Student: The target is the Stage 0 sporulation protein A homolog from Clostridium sp. BL8.

Target sequence: MNCIIIDDEFPAIEELSYFINNYSSIIIIEKFDDSIKALQFVQNNSVDIIFLDINMPKLDGMTFSRVINTLKSKPLIVFISAYREHALEAFEVSAFDYILKPYPEDRIIATLKKLENSNYINK

Starting binder sequence: MMSDEELYEKAGEKGKELVKKLDGEESEKFKRFLEKLPEVAKKNPYRSFWLEIIIEVLEEELEEAQ

Predicted complex (target, then binder):
């Protein structure tokens, strides 16, 4: 089970990487600060999970998610956002989870356990 | 101490209240939320964290809509 991280803030990428590497068996295969490059990667590579910052300056995460949801083998999308107002829109695109920054340790670990226990990935 | 069913019902009630109070494009996102709520809420086994955030957002929208 693999993932990518998309966030335009390098400290946020590093913090999330720490939790994924230390509290899960999920393998980070790429990290992006550019959602267009991330989109190209997902179209050409098998990705199980996308950790996605909604609030990116160039391409918003909701538009990215709508494009990803048109793929035949759709990744699970976990939004990570400083803003709670997008939680409704994330619901509309059937995201796996929505995590509010700054997140406590137990919040992100709970999501990682949900991802590892997901029957959807195993089938 | 709210169960997933109680959170689901509360989110639904708040969404319906907003649809009644708001017009046009502002109400449409809450109508779409209500249409998807039963399926998405049932598929996510740990949805209570998400529903709590959604209820907070809905309550803030209701206060602003007064």
């Amino acid at each position: 089970m693999n993932c990518i991280i998309i966030d335009d803030e390098f400290p946020a990428i590093e913090e999330l990487s720490y939790f994924i590497n230390n509290y899960s068996s999920i393998i980070i295969i790429e990290k992006f600060d550019d959602s267009i490059k991330a989109l190209q990667f997902v179209q050409n590579n098998s990705v199980d999970i996308i950790f996605l910052d909604i609030n990116m300056p160039k391409l918003d995460g909701m538009t990215f998610s709508r494009v990803i949801n048109t793929l035949k083998s759709k990744p699970l999308i976990v939004f990570i956002s400083a803003y709670r107002e997008h939680a409704l829109e994330a619901f509309e695109v059937s995201a796996f989870d929505y995590i509010l920054k700054p997140y406590p340790e137990d919040r992100i670990i709970a999501t990682l356990k949900k991802l590892e226990n997901s029957n959807y990935i195993n089938k | 101490m709210m169960s997933d069913e109680e959170l689901y019902e509360k989110a639904g009630e708040k969404g319906k209240e907003l649809v009644k109070k708001l017009d046009g494009e502002e109400s449409e996102k809450f109508k779409r939320f209500l249409e998807k709520l039963p399926e998405v809420a049932k598929k996510n086994p740990y949805r209570s964290f998400w529903l709590e955030i959604i209820i907070e957002v809905l309550e803030e929208e209701l206060e602003e809509a007064q």

Tutor: All structures and binding effects here are predictions, not measurements, and could be mistaken.

Student: What does I54Y do in the binder's third helix?

Tutor: It underperforms the starting sequence in silico. Neither version has a reliable placement on the target, so contacts cannot explain why. The starting sequence remains the parent.

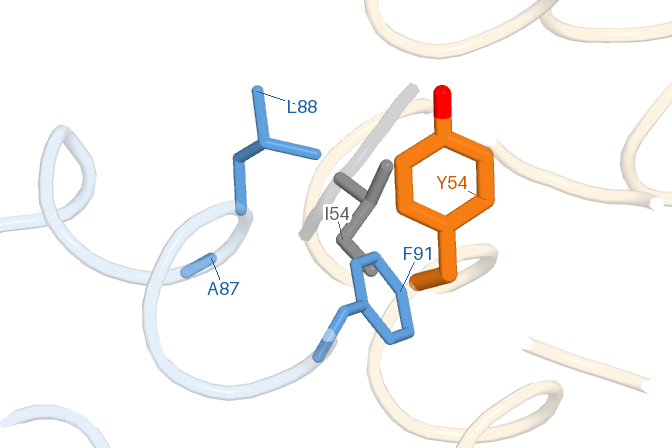
I54Y near target A87, L88 and F91, with the old side chain gray, the new one orange and target residues blue. In every panel, a dashed line is a polar contact in that particular model; the text follows the consensus of the predictions, so the two can differ.

Student: And R47K, in the binder's loop before that helix?

Tutor: Predicted binding is about the same. The positive charge is preserved, and the binder's placement is still uncertain. The substitution is not kept.

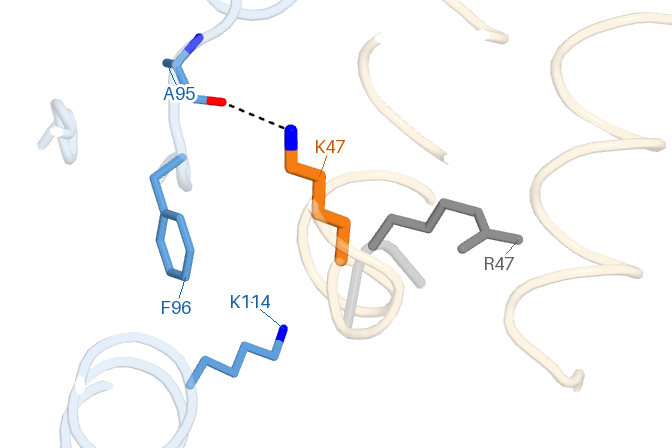
R47K with target A95, F96 and K114.

Student: What about I54V?

Tutor: This candidate is a better predicted binder and becomes the parent sequence. It now has a credible placement, with V54 against target A87 and F91. Since valine does better than isoleucine and tyrosine does worse, this spot probably favors a small nonpolar side chain.

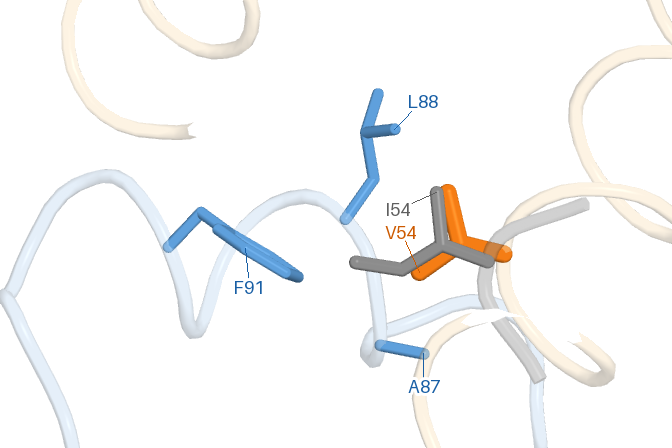
I54V with target A87, L88 and F91.

Student: How does W50M fare, in the same helix?

Tutor: It comes out about level in silico and is not adopted. Methionine keeps tryptophan's contacts with target A90, F91, D97 and Y98, but loses A95, F96 and a hydrogen bond to the A87 backbone. Binder R32 also leaves target E92, and V54 leaves F91. The hydrogen bond seems dispensable, as a flexible nonpolar chain does about as well.

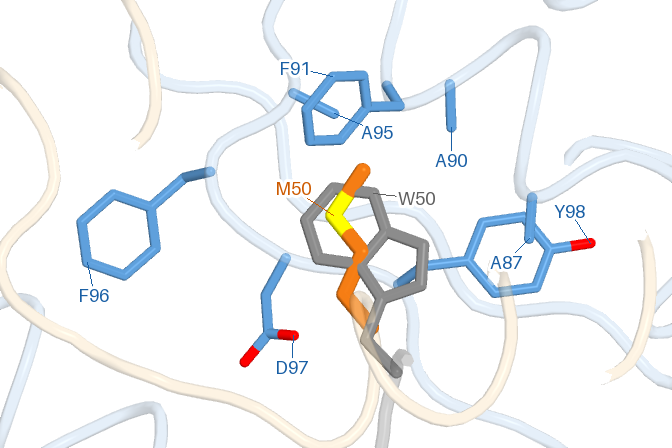
W50M with target A87, A90, F91 and A95 through Y98.

Student: What happens with Y46D and W50F together?

Tutor: The pair outperforms the parent sequence in silico, and both carry forward. In the loop, Y46 has no consistent partner, whereas D46 touches target K114 and hydrogen-bonds to it through the backbone. Its negative charge may also suit that lysine. F50 gives up the A87 hydrogen bond but still lies against target A90, F91 and A95 through Y98. Binder K36 gains target E92, and L51 gains F91. Neither substitution can be credited alone.

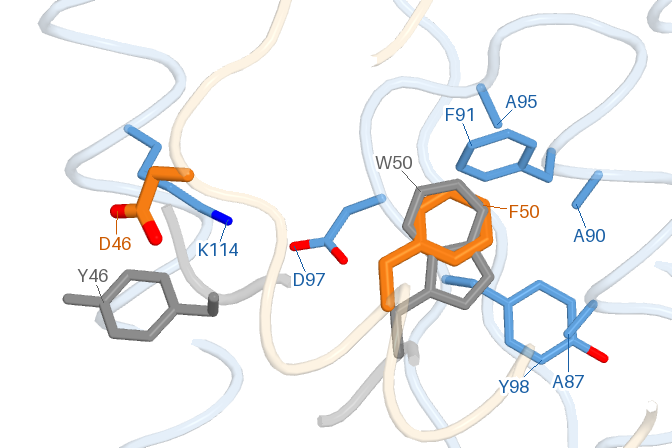
W50F and Y46D with target A90, F91, Y98 and K114.

Student: How about K29F, L37I, R47K and E61K?

Tutor: This candidate is predicted to bind better, and all four enter the parent sequence. In the second helix, F29 reaches target L88, E89 and E92, where lysine had no stable contact, and I37 keeps leucine's contact with F91. K47 hydrogen-bonds to the backbone of target A95 and F96, while arginine bonds to A95 and rests against F96. K61, unlike the glutamate, touches target L88, and binder V57 gains E85 and L88. Fuller burial of the nonpolar L88 is a plausible reason.

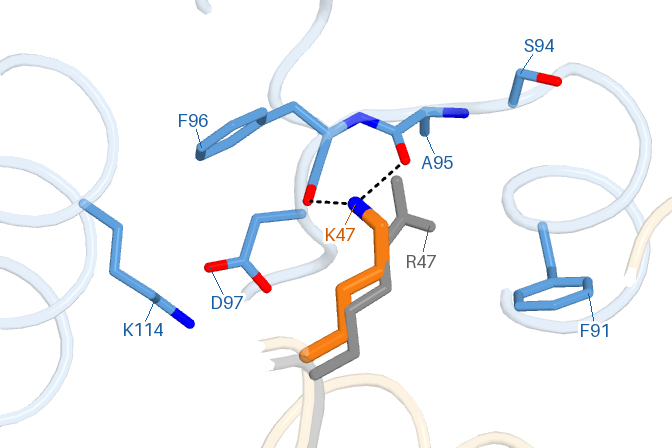
R47K with target A95, F96 and neighboring residues.

Student: What comes of I37V with V54R?

Tutor: It is a much poorer predicted binder, so the parent sequence stays. The binder no longer settles reliably on the target. In the parent, I37 touches target F91, and V54 touches A87 and F91. A long, charged arginine probably fits badly there, though shortening residue 37 may also cost something.

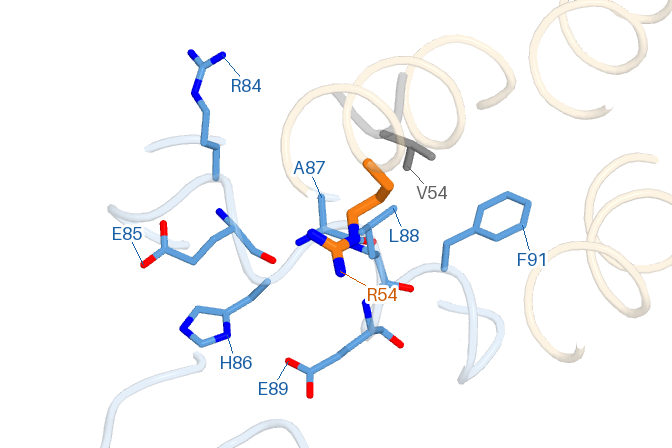
V54R laid onto the parent's pose, with target A87, L88 and F91.

Student: And K43V with V57Y?

Tutor: They underperform badly in silico and are dropped. K43 only grazes target I121, and valine finds no lasting partner. Y57 meets the same target residues as V57: R84, E85 and L88. Binder I53 gains target Y98, but F50 loses F96 and K61 loses L88. The bulky ring may be shifting its neighbors, although its effect is not isolated.

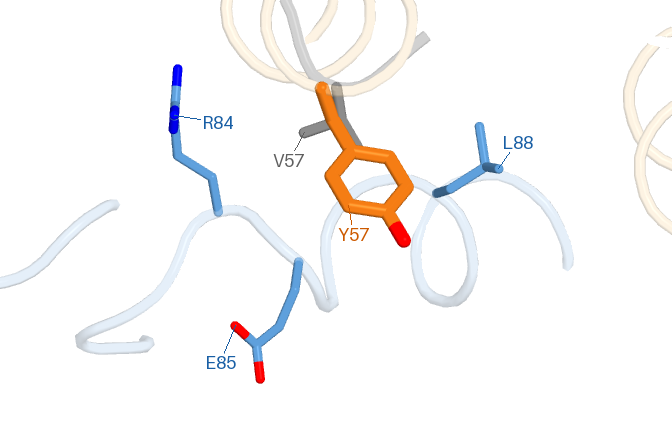
V57Y with target R84, E85 and L88.

Student: What do F29Y, F33M and F50Y do?

Tutor: Predicted binding is far worse, with no dependable placement, and none is kept. The parent's F29 covers target L88, E89 and E92, F33 covers L88 and F91, and F50 sits among A87, A90, F91 and A95 through Y98. The tyrosines add hydroxyls that may be costly to bury, and methionine removes a rigid ring. Any of them could be responsible.

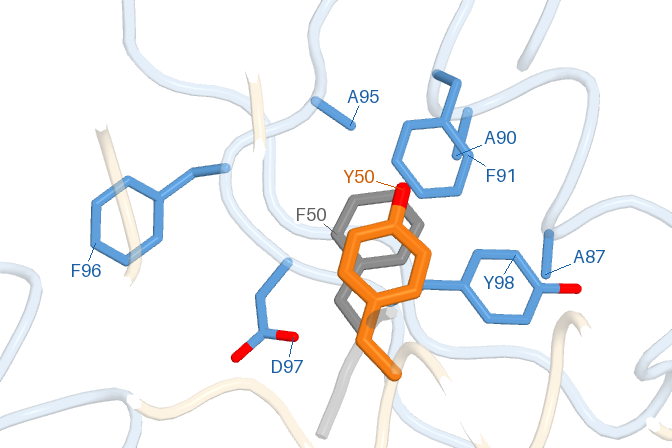
F50Y with target A87, A90, F91 and A95 through Y98.

Student: What about F49P and L58F, both in the third helix?

Tutor: This candidate falls far below the parent sequence in silico and is set aside. Residue 49 still touches target R107 and residue 58 still touches L88, but binder I37 loses F91. Proline may disturb the helix, or the larger phenylalanine may crowd its surroundings. The contacts do not settle which.

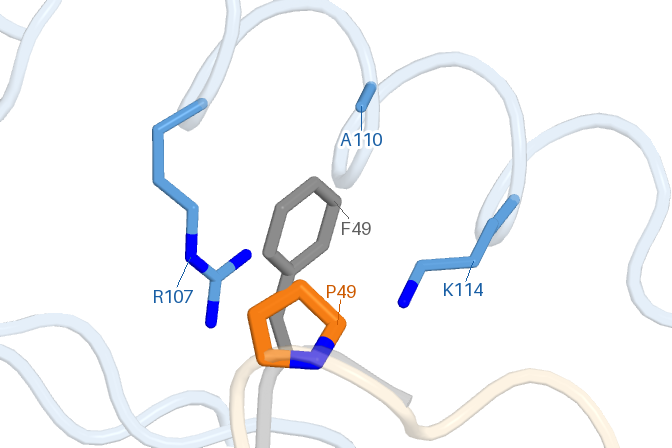
F49P with target R107, A110 and K114.

Student: And L58H by itself?

Tutor: It is predicted to bind much worse, so leucine stays. L58 rests against target L88, and with histidine the binder's position becomes uncertain. A polar ring is probably a poor replacement in a leucine-to-leucine contact.

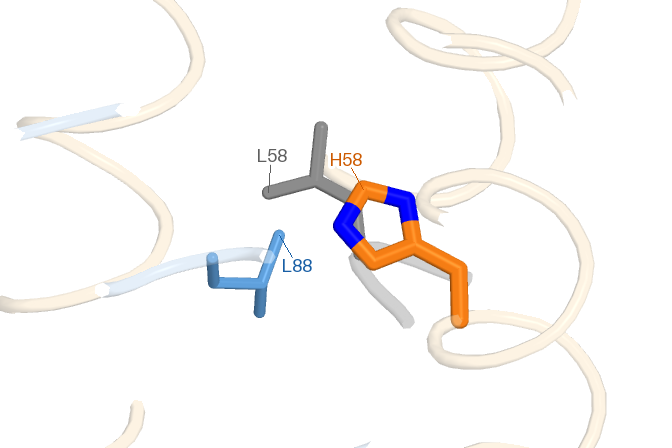
L58H with target L88.

Student: How do R32Q, I37F and L58P fare?

Tutor: They give a far poorer predicted binder with no clear docking position, and are discarded. Glutamine cannot make R32's salt bridge to target E92. Phenylalanine adds bulk where I37 meets target F91, and proline is likely to distort the helix where L58 meets L88. The loss cannot be assigned to just one.

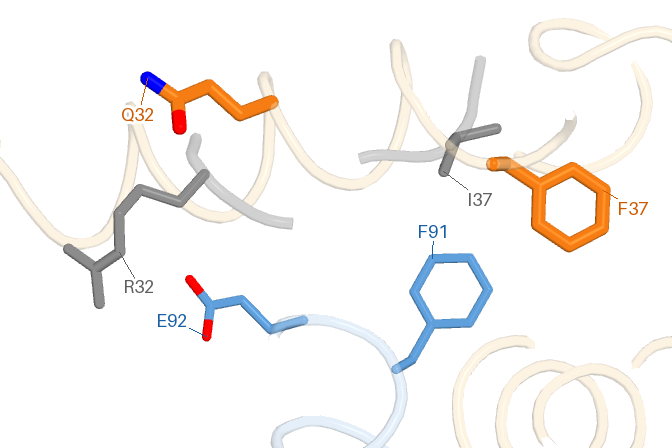
I37F and R32Q laid onto the parent's pose, with target F91 and E92.

Student: What about F33N, N44L, D46I and K47R?

Tutor: The set underperforms heavily in silico, loses its reliable placement and is not kept. Asparagine puts a small polar group where F33 covers target L88 and F91. The others alter the binder loop, where N44 touches target F96, D46 touches K114, and K47 bonds to the A95 and F96 backbone. Arginine at 47 appears in earlier docked parents, so I suspect the other substitutions more.

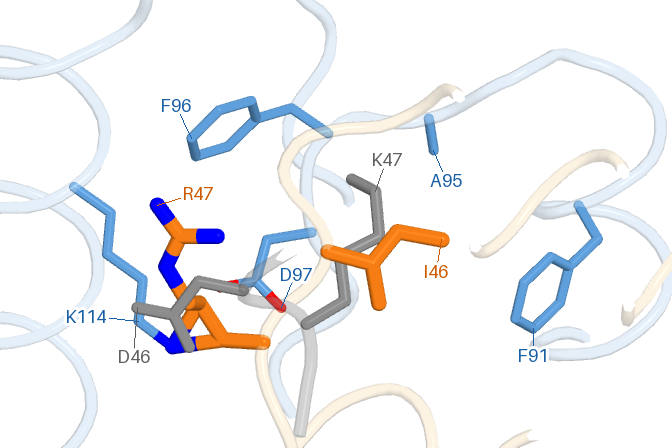
K47R and D46I with target A95, F96 and K114.

Student: What does F30I do in the second helix?

Tutor: It is a better predicted binder and becomes the parent sequence. F30 lies against target L88, whereas isoleucine only brushes it, and binder V57 loses target E85. These contacts do not explain the gain. Perhaps the smaller side chain lets the binder's helices fit together better.

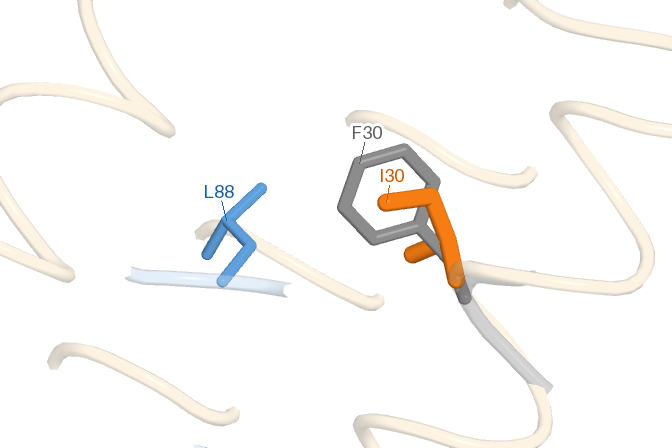
F30I with target L88.

Student: And M1S, E35K and F49Y?

Tutor: Together they outperform the parent sequence in silico, and all are retained. Residues 1 and 35 have no consistent target contact before or after. Y49 lies against target R107 as phenylalanine does, an aromatic ring being a good partner for arginine's flat charged group. Binder F50 loses target A87. The contacts leave the source of the improvement unclear.

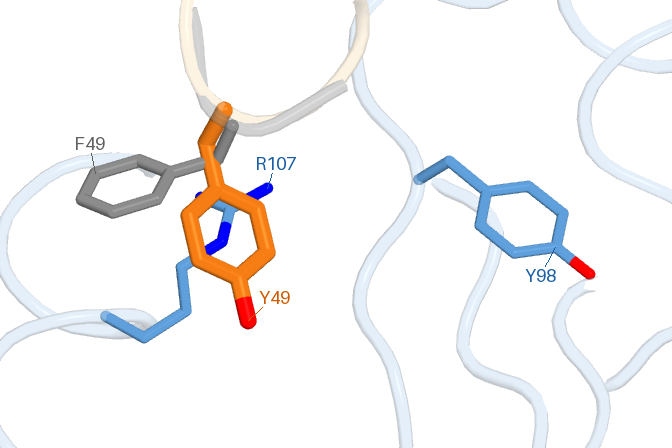
F49Y with target Y98 and R107.

Student: What happens with F33L, I37L, P38I and N44G?

Tutor: Predicted binding hardly changes, so the parent sequence stands. L33 keeps target L88 and F91 and adds E92, while L37 keeps F91. Residue 38 has no regular partner either way, and glycine loses N44's faint touch on target F96. Binder K36 gains a hydrogen bond to target S94, but Y8 loses F91. Leucine apparently preserves the nonpolar cover at 33 and 37.

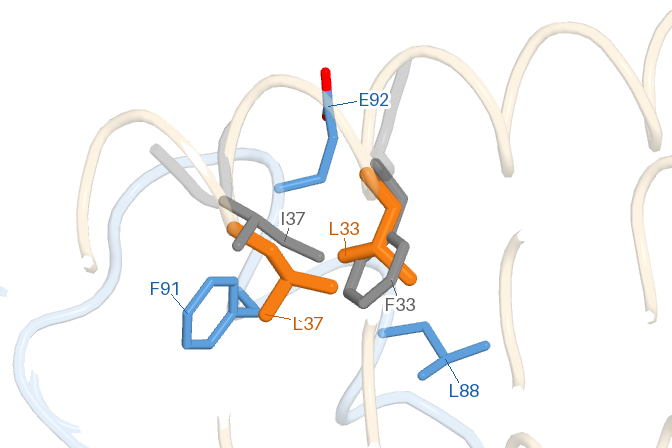
F33L and I37L with target L88, F91 and E92.

Student: How about K43E, K47Y, F50W and I53Q?

Tutor: This candidate is predicted to bind far worse, has no trustworthy placement and is dropped. K43 has no stable target contact to lose. Tyrosine removes the amine at 47, where lysine bonds to the target A95 and F96 backbone. Glutamine puts a polar group where I53 meets target R84, A87 and L100. Tryptophan enlarges residue 50, but an earlier parent docks with it, so it need not be the cause.

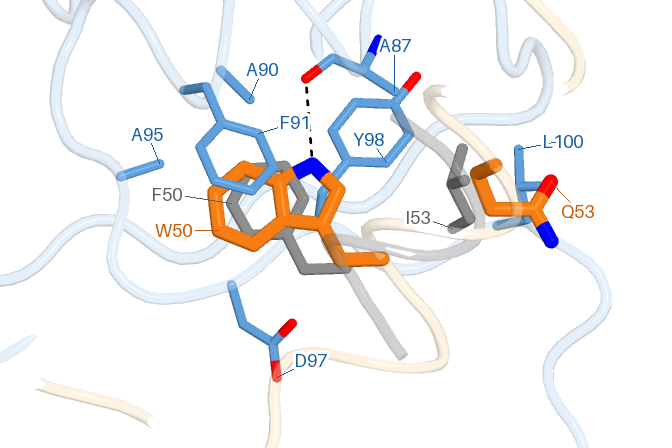
F50W and I53Q with target A87, F91, Y98 and L100.

Student: And S27K with F33L?

Tutor: They roughly match the parent sequence in silico and are not adopted. Residue 27 makes no steady target contact in either form. L33 again keeps target L88 and F91 and adds E92, and binder V57 regains E85. This suggests that position 33 does not need an aromatic ring.

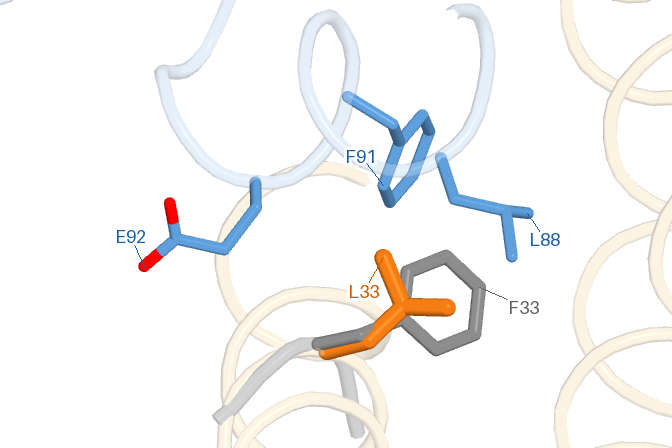
F33L with target L88, F91 and E92.

Student: Which design is best overall?

Tutor: The parent sequence carrying M1S, K29F, F30I, E35K, L37I, Y46D, R47K, F49Y, W50F, I54V and E61K. It is predicted to bind far better than the start, with a confidently modelled interface.

Final sequence: SMSDEELYEKAGEKGKELVKKLDGEESEFIKRFLKKIPEVAKKNPDKSYFLEIVIEVLEEKLEEAQ

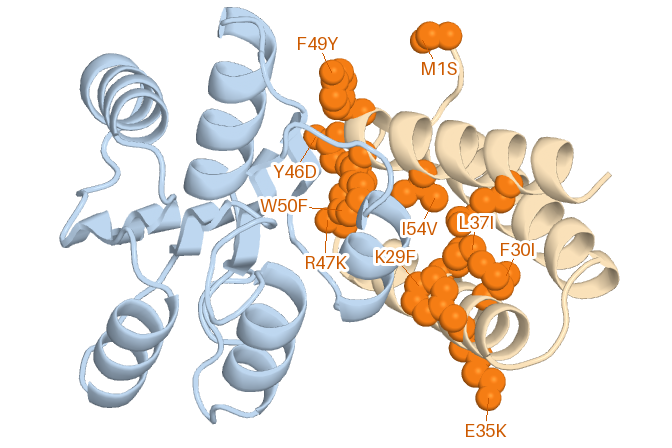
The whole final complex, with the target pale blue, the binder pale orange and side chains that differ from the start as orange spheres.

Student: So what does this target want from a binder?

Tutor: The predictions favor nonpolar cover over target L88 and F91. Binder F29, F33, V54, V57, L58 and the stalk of K61 surround L88, while Y8, F33, K36, I37, V40, L51 and V54 gather around F91. F50 sits among target A90, F91 and A95 through Y98, and I53 reaches A87 and L100. They favor small valine at 54, leucine at 58 and isoleucine over phenylalanine at 30, with leucine tolerated at 33 and 37.

Around this core, the modelled interface pairs binder R32 with target E92, E60 with R84, D46 with K114, Y49 with R107, and K47 with the A95 and F96 backbone.

The predictions argue against tyrosine at 54 and histidine at 58. Less certainly, because those substitutions come in combinations, they also disfavor polar or charged groups at 33, 50, 53 and 54, bulky rings at 37, 57 and 58, and proline in the third helix.